# Fitting a minibinder to a bacterial DNA glycosylase

The surface this binder covers, on a putative bacterial 3-methyladenine DNA glycosylase, is a patchwork. Tyrosines, an isoleucine and a methionine form a largely nonpolar ridge. Nearby are a helix flanked by arginines and several loops with exposed backbone groups.

Target sequence: MRSHPELGPLLSGDVVQAARGLLGCTLVHRQPDGTELSGRIVETEAYHQREPGCHAFKGRTARNETMFGRAGLLYVYLIYGMYHCANIVCGNEDVAAAVLVRALEPPAGSGLRSQGPGLLCRALGLDRSHDGLDLLNPASAVRLVRGQTGTDERIASSRRIGFSFEDDLDWRFFVDGNPHVSKGKPGQVVKRKPRK

The 78-residue starting minibinder: MVYKKMEEIMIKLSEEDNEKMQKYLGDDFAEIFDDFFNKGQILVDSDGNVTKPPKKFLKRISKLVKEKLGIDIEKLLQ

Structure prediction before any mutation:
């Protein structure tokens, strides 16, 4: 079994590789009473400011400022005033790239529902107050813990979920067959195209 | 732009009551939103902006708030 690379190098590199490599890592939120909420990442999507569908496609705004920070920052935003999405900032500072966490596998027996971007934020207690936390800082209330998929787990890719335009990027990654992967309409499963 | 104005109205409405509804209905809201998004009934455009909420989504949210909190919010969503 190959070792998973350290999180710093993974996140500061290419966002598509980070989205794939984050599968199997664990998000942990330490509560004020010292208990921890956690889940293992089983579905991700990559976003880069140069591609359509990214919050930063039209440039930097006050809302998306965190995306332009250093790799490892947590970027949390609110949709419709009620629905949170959690993202992990990747790449170089001043270039907006991030991985959307779409689903977590919760701890066995927890009863948590985390098979969707909004559900997982509820399961981990994530909201806008956590925007900008450094997931790689051990003192942060929200942390990313290095991990990997098991040898019996297959990683698959597809088009991303939920665009109103034709997305041609296979930048969604998930643990194939895992019951906690979201029920989003599957994009086209990507097979490597031969070069001509 | 109409899309921008609708998003601003929804954000403002949710901020005013967000804490109360998140405390009592947050899991249900997340489940409903994830369901609509997963089924392609809420979409993201090329600029990364989410589409305005569909009428079916607003009806589902209103019904839930009325059932669980006894509050009729349809006027607030119009």

At the outset, the binder meets this surface mainly through its second helix and the long loop that follows. Each round mutates the working design, meaning the best binder so far. Every structure and every effect on binding described here is a computational prediction, not a measurement.

## The second helix and the long loop

Round 1 changes Asn38 to Ile and Ile42 to Leu, and the variant is predicted to behave as a severely compromised binder. In the starting binder, Asn38 rests against target Lys183 and Gly184, and Ile42 against target Tyr80. The variant cannot be placed reliably. Losing a polar amide beside a polar loop may hurt, but the two mutations cannot be separated.

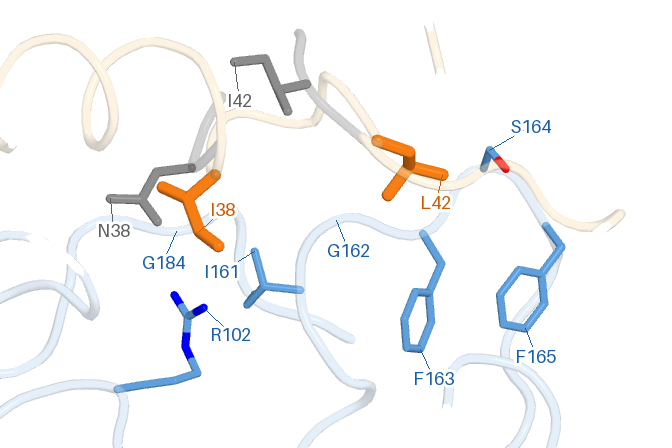
Asn38 to Ile and Ile42 to Leu are overlaid on the earlier pose, with old side chains gray, new ones orange, and target residues including Arg102, Phe163 and Gly184 blue. Each close-up shows one of several predicted models, with close polar atoms joined by dashes; only those that persist from model to model count as bonds in the text.

Round 2 takes Ala30 to Tyr and Asp34 to Asn, and predicted affinity goes down sharply. The binder's small Ala30 sits against target Gly118 and Leu119, while its Asp34 hydrogen bonds to target Tyr83. No convincing complex emerges for the variant. Tyrosine may be too large for that spot, or the lost negative charge may matter.

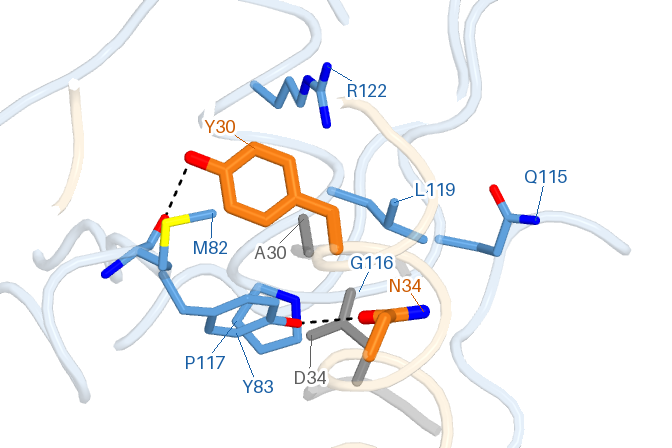
Ala30 to Tyr and Asp34 to Asn appear beside target Tyr83, Pro117, Leu119 and Arg122.

In round 3, Gly48 to Gln is predicted to be detrimental to binding. The glycine's backbone hydrogen bonds to target His55. Glutamine touches target His55, Arg63 and Asn64, and hydrogen bonds to target Tyr75 and the Arg63 backbone. But the binder shifts, and its Phe37 and Val44 lose contact with target Gly162. The local gains apparently do not repay the losses elsewhere.

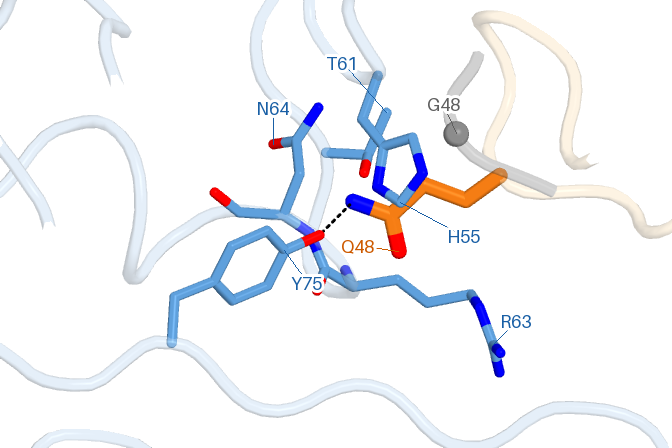
Gly48 to Gln is shown near target His55, Arg63, Asn64 and Tyr75, with the old binder overlaid on the new pose.

Round 4 combines Met10 to Arg, Gln22 to Met and Asp34 to Phe. Judged against the working design, the variant's predicted hold is far looser. Binder Met10 only grazes the target, but Gln22 and Asp34 hydrogen bond to target Arg122 and Tyr83, respectively. Their nonpolar replacements are poorly suited to that job, though without a dependable pose the cause stays uncertain.

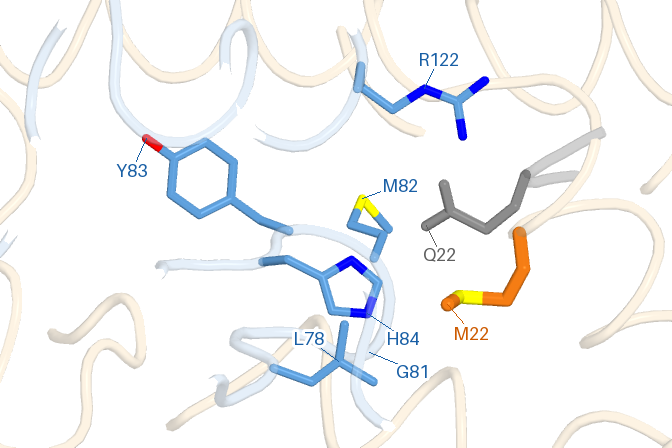
Gln22 to Met is overlaid on the earlier pose near target Met82, Tyr83 and Arg122.

Round 5 brings Ile42 to Asp, Val44 to Tyr and Asp47 to Asn, and modelled recognition of the target is poorer. Binder position 42 trades target Tyr80 for hydrogen bonds to target Ser164, and position 47 loses its contact with target Lys58. As the binder moves, its Tyr44 lies against target His55 and Arg63, giving up valine's backbone pairing with target Gly162 and Ser164. That pairing may have helped hold the loop in place.

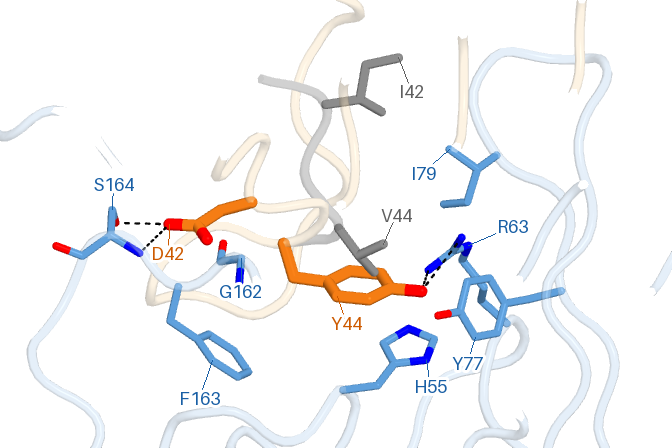
Val44 to Tyr and Ile42 to Asp are shown with target His55, Arg63, Gly162 and Ser164, with the old binder overlaid on the new pose.

## Around the target's Arg122

Round 6 changes Glu15 to Asn and Gln22 to Lys, and the variant is predicted to behave as an improved binder. Binder position 15 has no stable target contact before or after. Lys22 keeps the backbone hydrogen bond to target Arg122 but loses glutamine's side-chain bond and its contact with target Met82. These contacts do not explain the gain. Both mutations enter the working design.

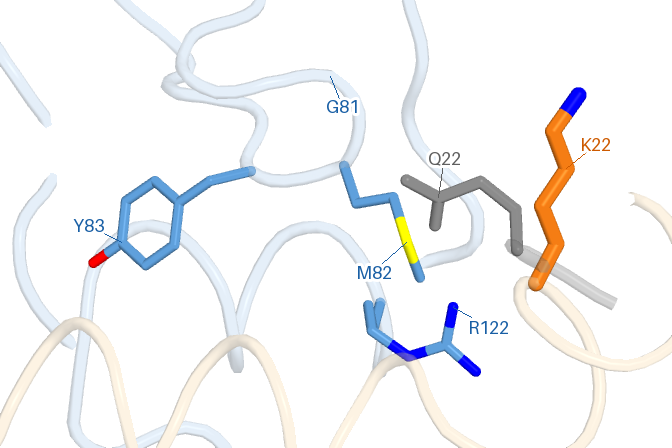
Gln22 to Lys appears with target Gly81, Met82, Tyr83 and Arg122.

With Glu7 to Leu, Gly26 to Ile and Asn49 to Asp in round 7, predicted affinity falls steeply. Binder position 7 stays peripheral, Ile26 now presses on target Arg122, and Asp49 turns a hydrogen bond with target Arg63 into a salt bridge. Meanwhile, binder Lys22 loses its backbone bond to target Arg122. Crowding around that arginine is one possible cause.

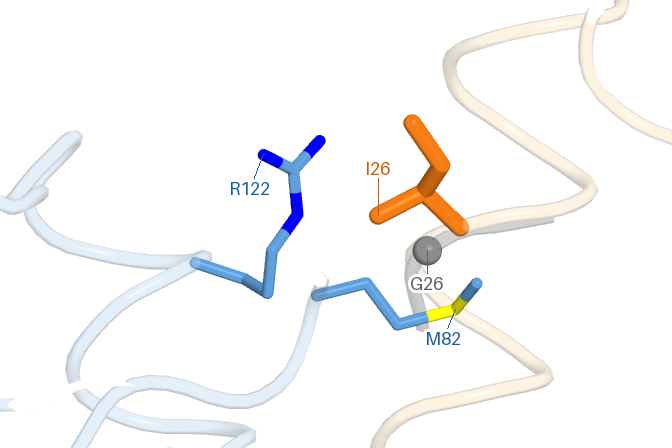
Gly26 to Ile is shown beside target Met82 and Arg122.

Applied in round 8, Asp27 to Trp is predicted to harm binding. The aspartate forms salt bridges with target Arg113 and Arg122. Tryptophan spreads over both arginines and target Leu112, Leu119 and Ala123, and the binder shifts. Complementary charge seems to be worth more here than broader contact.

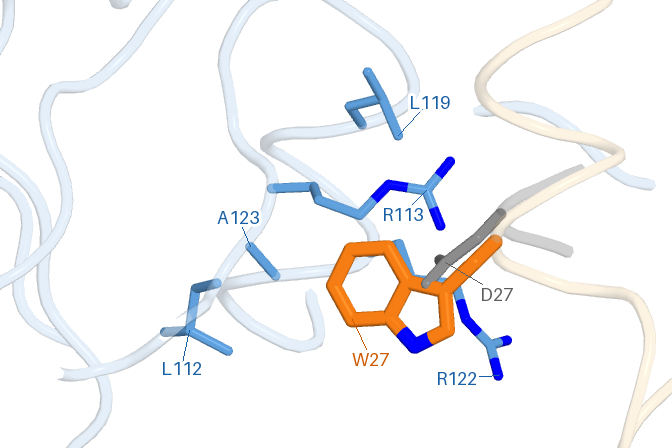
Asp27 to Trp is drawn among target Leu112, Arg113, Leu119, Arg122 and Ala123.

## The target's loops and tyrosine ridge

Round 9 pairs Asn38 to Glu with Val44 to His, and the computed hold on the target is much looser than the working design's. Binder Glu38 leaves target Lys183 but gains a salt bridge to target Arg102 and hydrogen bonds to target Ser182 and Gly184. Binder His44 retains the backbone pairing. Little here explains the drop, although elsewhere binder Phe29 and Ala30 lose touch with target Tyr80 and Tyr83, respectively.

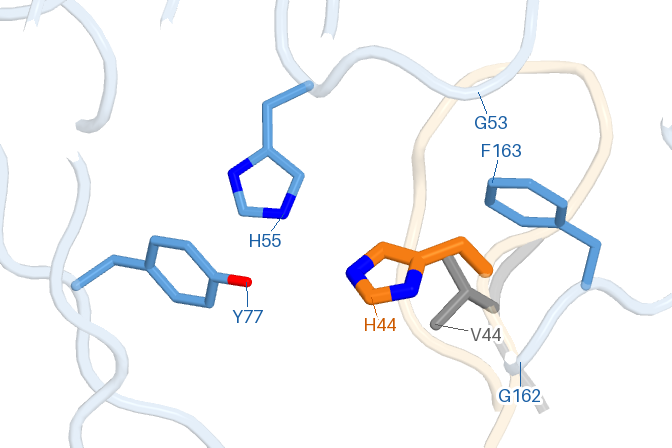
Val44 to His appears near target His55, Tyr77, Gly162 and Phe163.

In round 10, with Met10 to Leu and Lys52 to Met, predicted recognition is poorer. Binder position 10 moves from target Gly81 and Met82 to Tyr80, while position 52, previously just brushing that tyrosine, reaches target Arg192. The binder repositions and its Val44 loses the backbone bond to target Gly162, which may outweigh the new contacts.

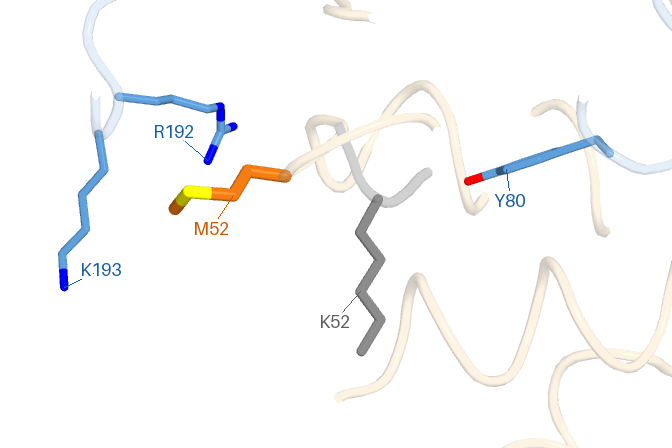
Lys52 to Met is shown with target Tyr80, Arg192 and Lys193.

Round 11 changes only Met6 to Gln, and the variant is expected to behave as a weaker binder. Methionine lies against target Tyr80, whereas glutamine merely skims target Leu78. The side chains are similar in length, which suggests that the tyrosine ring prefers a nonpolar partner here.

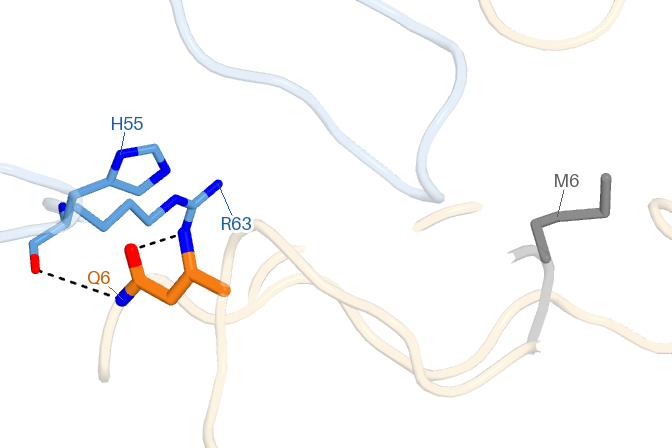
Met6 to Gln is shown with target His55 and Arg63, with the old binder overlaid on the new pose.

## Beside the target's Gly162

Round 12 takes Phe37 to Gln, and predicted affinity goes up. Phenylalanine leans on target Ile161 and Gly162, while glutamine instead hydrogen bonds to target Tyr83. The binder settles differently, bringing Glu7 and Ile11 of its first helix onto target Tyr80 and its Ser14 into a hydrogen bond with the backbone of target Gly81. The gain may come from glutamine's bond, the new seating or both. Gln37 is carried forward.

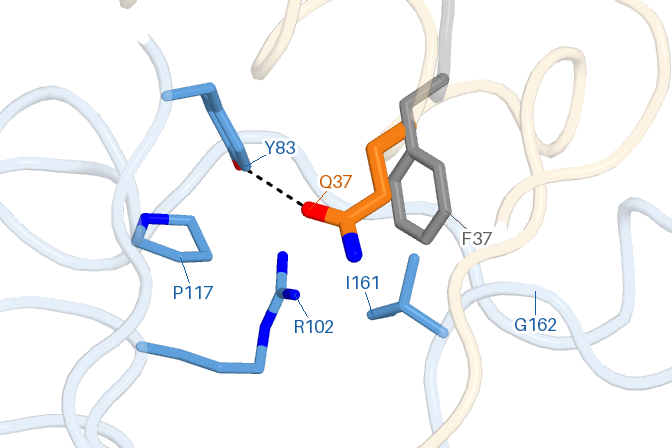
Phe37 to Gln is drawn among target Tyr83, Arg102, Pro117, Ile161 and Gly162.

In round 13, Leu43 to Glu is predicted to be strongly detrimental. Leucine covers target Gly162, while glutamate turns to target Ser164 and hydrogen bonds there. Binder Ile11 and Ser14 also lose their new contacts. A polar bond appears to be a poor substitute for nonpolar packing against this loop.

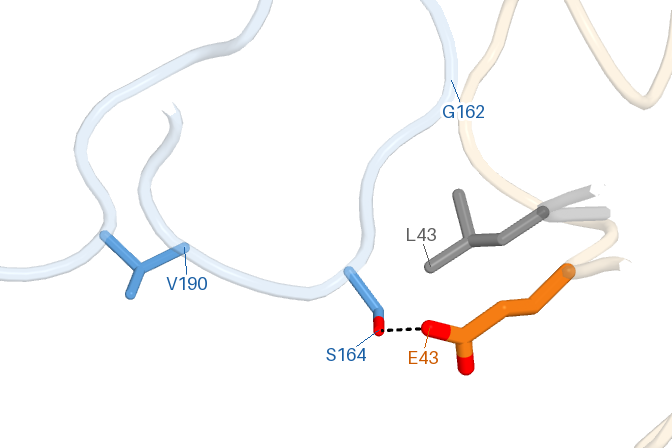
Leu43 to Glu appears beside target Gly162, Ser164 and Val190.

Round 14 combines Met6 to Phe, Lys22 to Gln and Gln37 to Tyr. Judged against the working design, the predicted hold is firmer. Binder Phe6 rests on target Tyr80, which methionine by now scarcely reaches. The restored Gln22 regains its side-chain hydrogen bond to target Arg122. Tyr37 gives up the bond to target Tyr83 to lie against target Pro117, Ile161 and Gly162, and binder Val44 recovers its backbone bond to that glycine. Any of these changes could contribute, and all three mutations are kept.

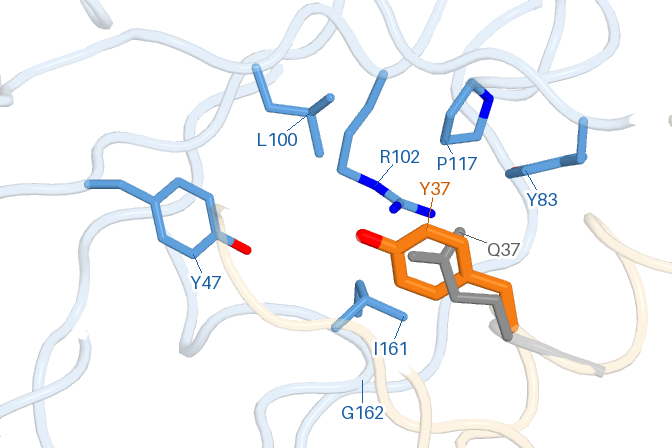
Gln37 to Tyr is shown with target Tyr83, Arg102, Pro117, Ile161 and Gly162.

## From the long loop to the helical face

Round 15 introduces Met21 to Leu, Ser46 to Phe and Thr51 to Lys, and predicted recognition is about the same. Binder Leu21 preserves the contact with target Met82, and position 51 has no lasting partner either way. Phe46 keeps serine's neighbors, target Tyr47 and Phe57, and adds others including Cys54, Met67 and Ala96. Contacts lost by binder Asn38 and Asp47 may offset this. The working design is unchanged.

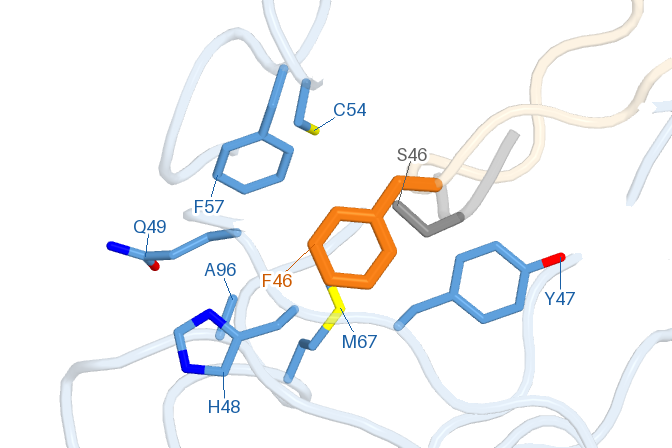
Ser46 to Phe is drawn among target Tyr47, Cys54, Phe57, Met67 and Ala96.

Round 16 changes Gln22 to Met and the binder's own Phe57 to Trp, and the variant is modelled as a badly compromised binder. Met22 loses the hydrogen bonds to target Arg122. Trp57 keeps target Tyr80 and adds Met82, but the binder shifts and its Phe6, Glu7 and Met10 leave that tyrosine. Either the lost bonds or the larger ring could be responsible.

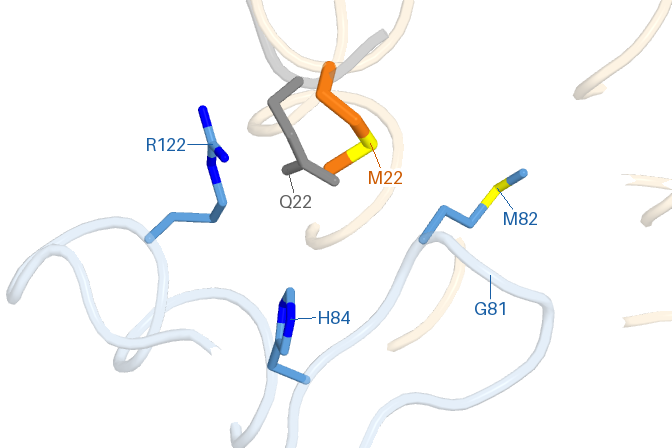
Gln22 to Met appears with target Gly81, Met82, His84 and Arg122.

With Ser14 to Asn, Asp27 to Leu and Ala30 to Gly in round 17, predicted affinity drops a long way. Binder Asn14 loses serine's hydrogen bond to target Gly81, Leu27 touches target Arg122 without a salt bridge, and Gly30 hardly reaches target Gly118 and Leu119, where alanine fitted. The pose changes too. Each loss is a plausible contributor, and glycine may also destabilize the helix.

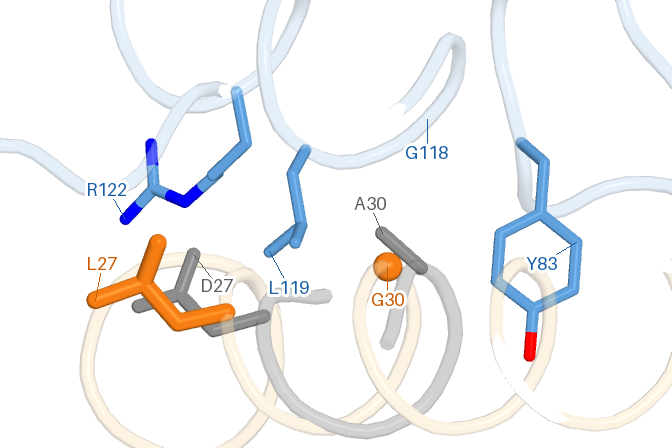
Ala30 to Gly and Asp27 to Leu are shown near target Tyr83, Gly118, Leu119 and Arg122.

## What this surface wants

The best design overall comes from round 14 and is predicted to bind far better than the start. Its net mutations are Met6 to Phe, Glu15 to Asn and Phe37 to Tyr.

Final sequence: MVYKKFEEIMIKLSNEDNEKMQKYLGDDFAEIFDDFYNKGQILVDSDGNVTKPPKKFLKRISKLVKEKLGIDIEKLLQ

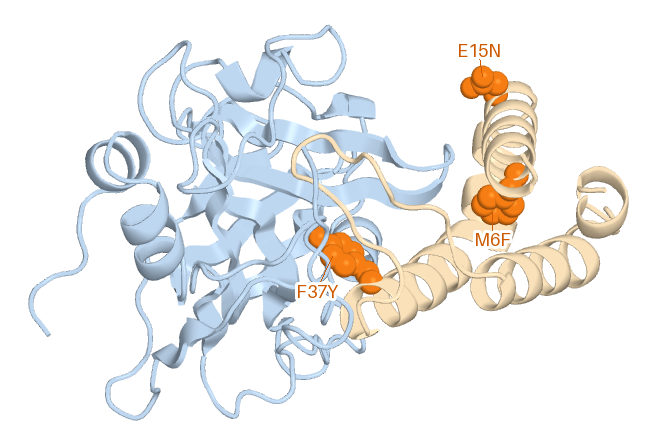
The whole final complex is shown with the target pale blue, the binder pale orange, and side chains that differ from the start as orange spheres.

The predictions favor mostly nonpolar cover around the target's Tyr80. In the confidently modelled final interface, binder Phe6, Met10, Ile11, Phe29, Phe33, Val50 and Phe57 all meet that residue. Of these, only position 6 is tested alone, and there methionine beats glutamine.

Near the target's Arg122, they favor an acidic residue at binder position 27. Combined mutations suggest, less firmly, keeping glutamine or lysine at 22, alanine at 30, aspartate at 34 and asparagine at 38. Beside the target's Gly162, they favor nonpolar leucine over glutamate at binder position 43, and the best design keeps Val44's backbone bond. Binder position 37 accepts different chemistries: glutamine improves on phenylalanine by itself, while tyrosine succeeds as part of a group.

The predictions argue against replacing the acid at 27 or the nonpolar side chains at 6 and 43 with the opposite chemistry. They also discourage adding bulk just to touch more surface, since Trp27 and Gln48 each gain neighbors while shifting the binder and lowering its predicted affinity.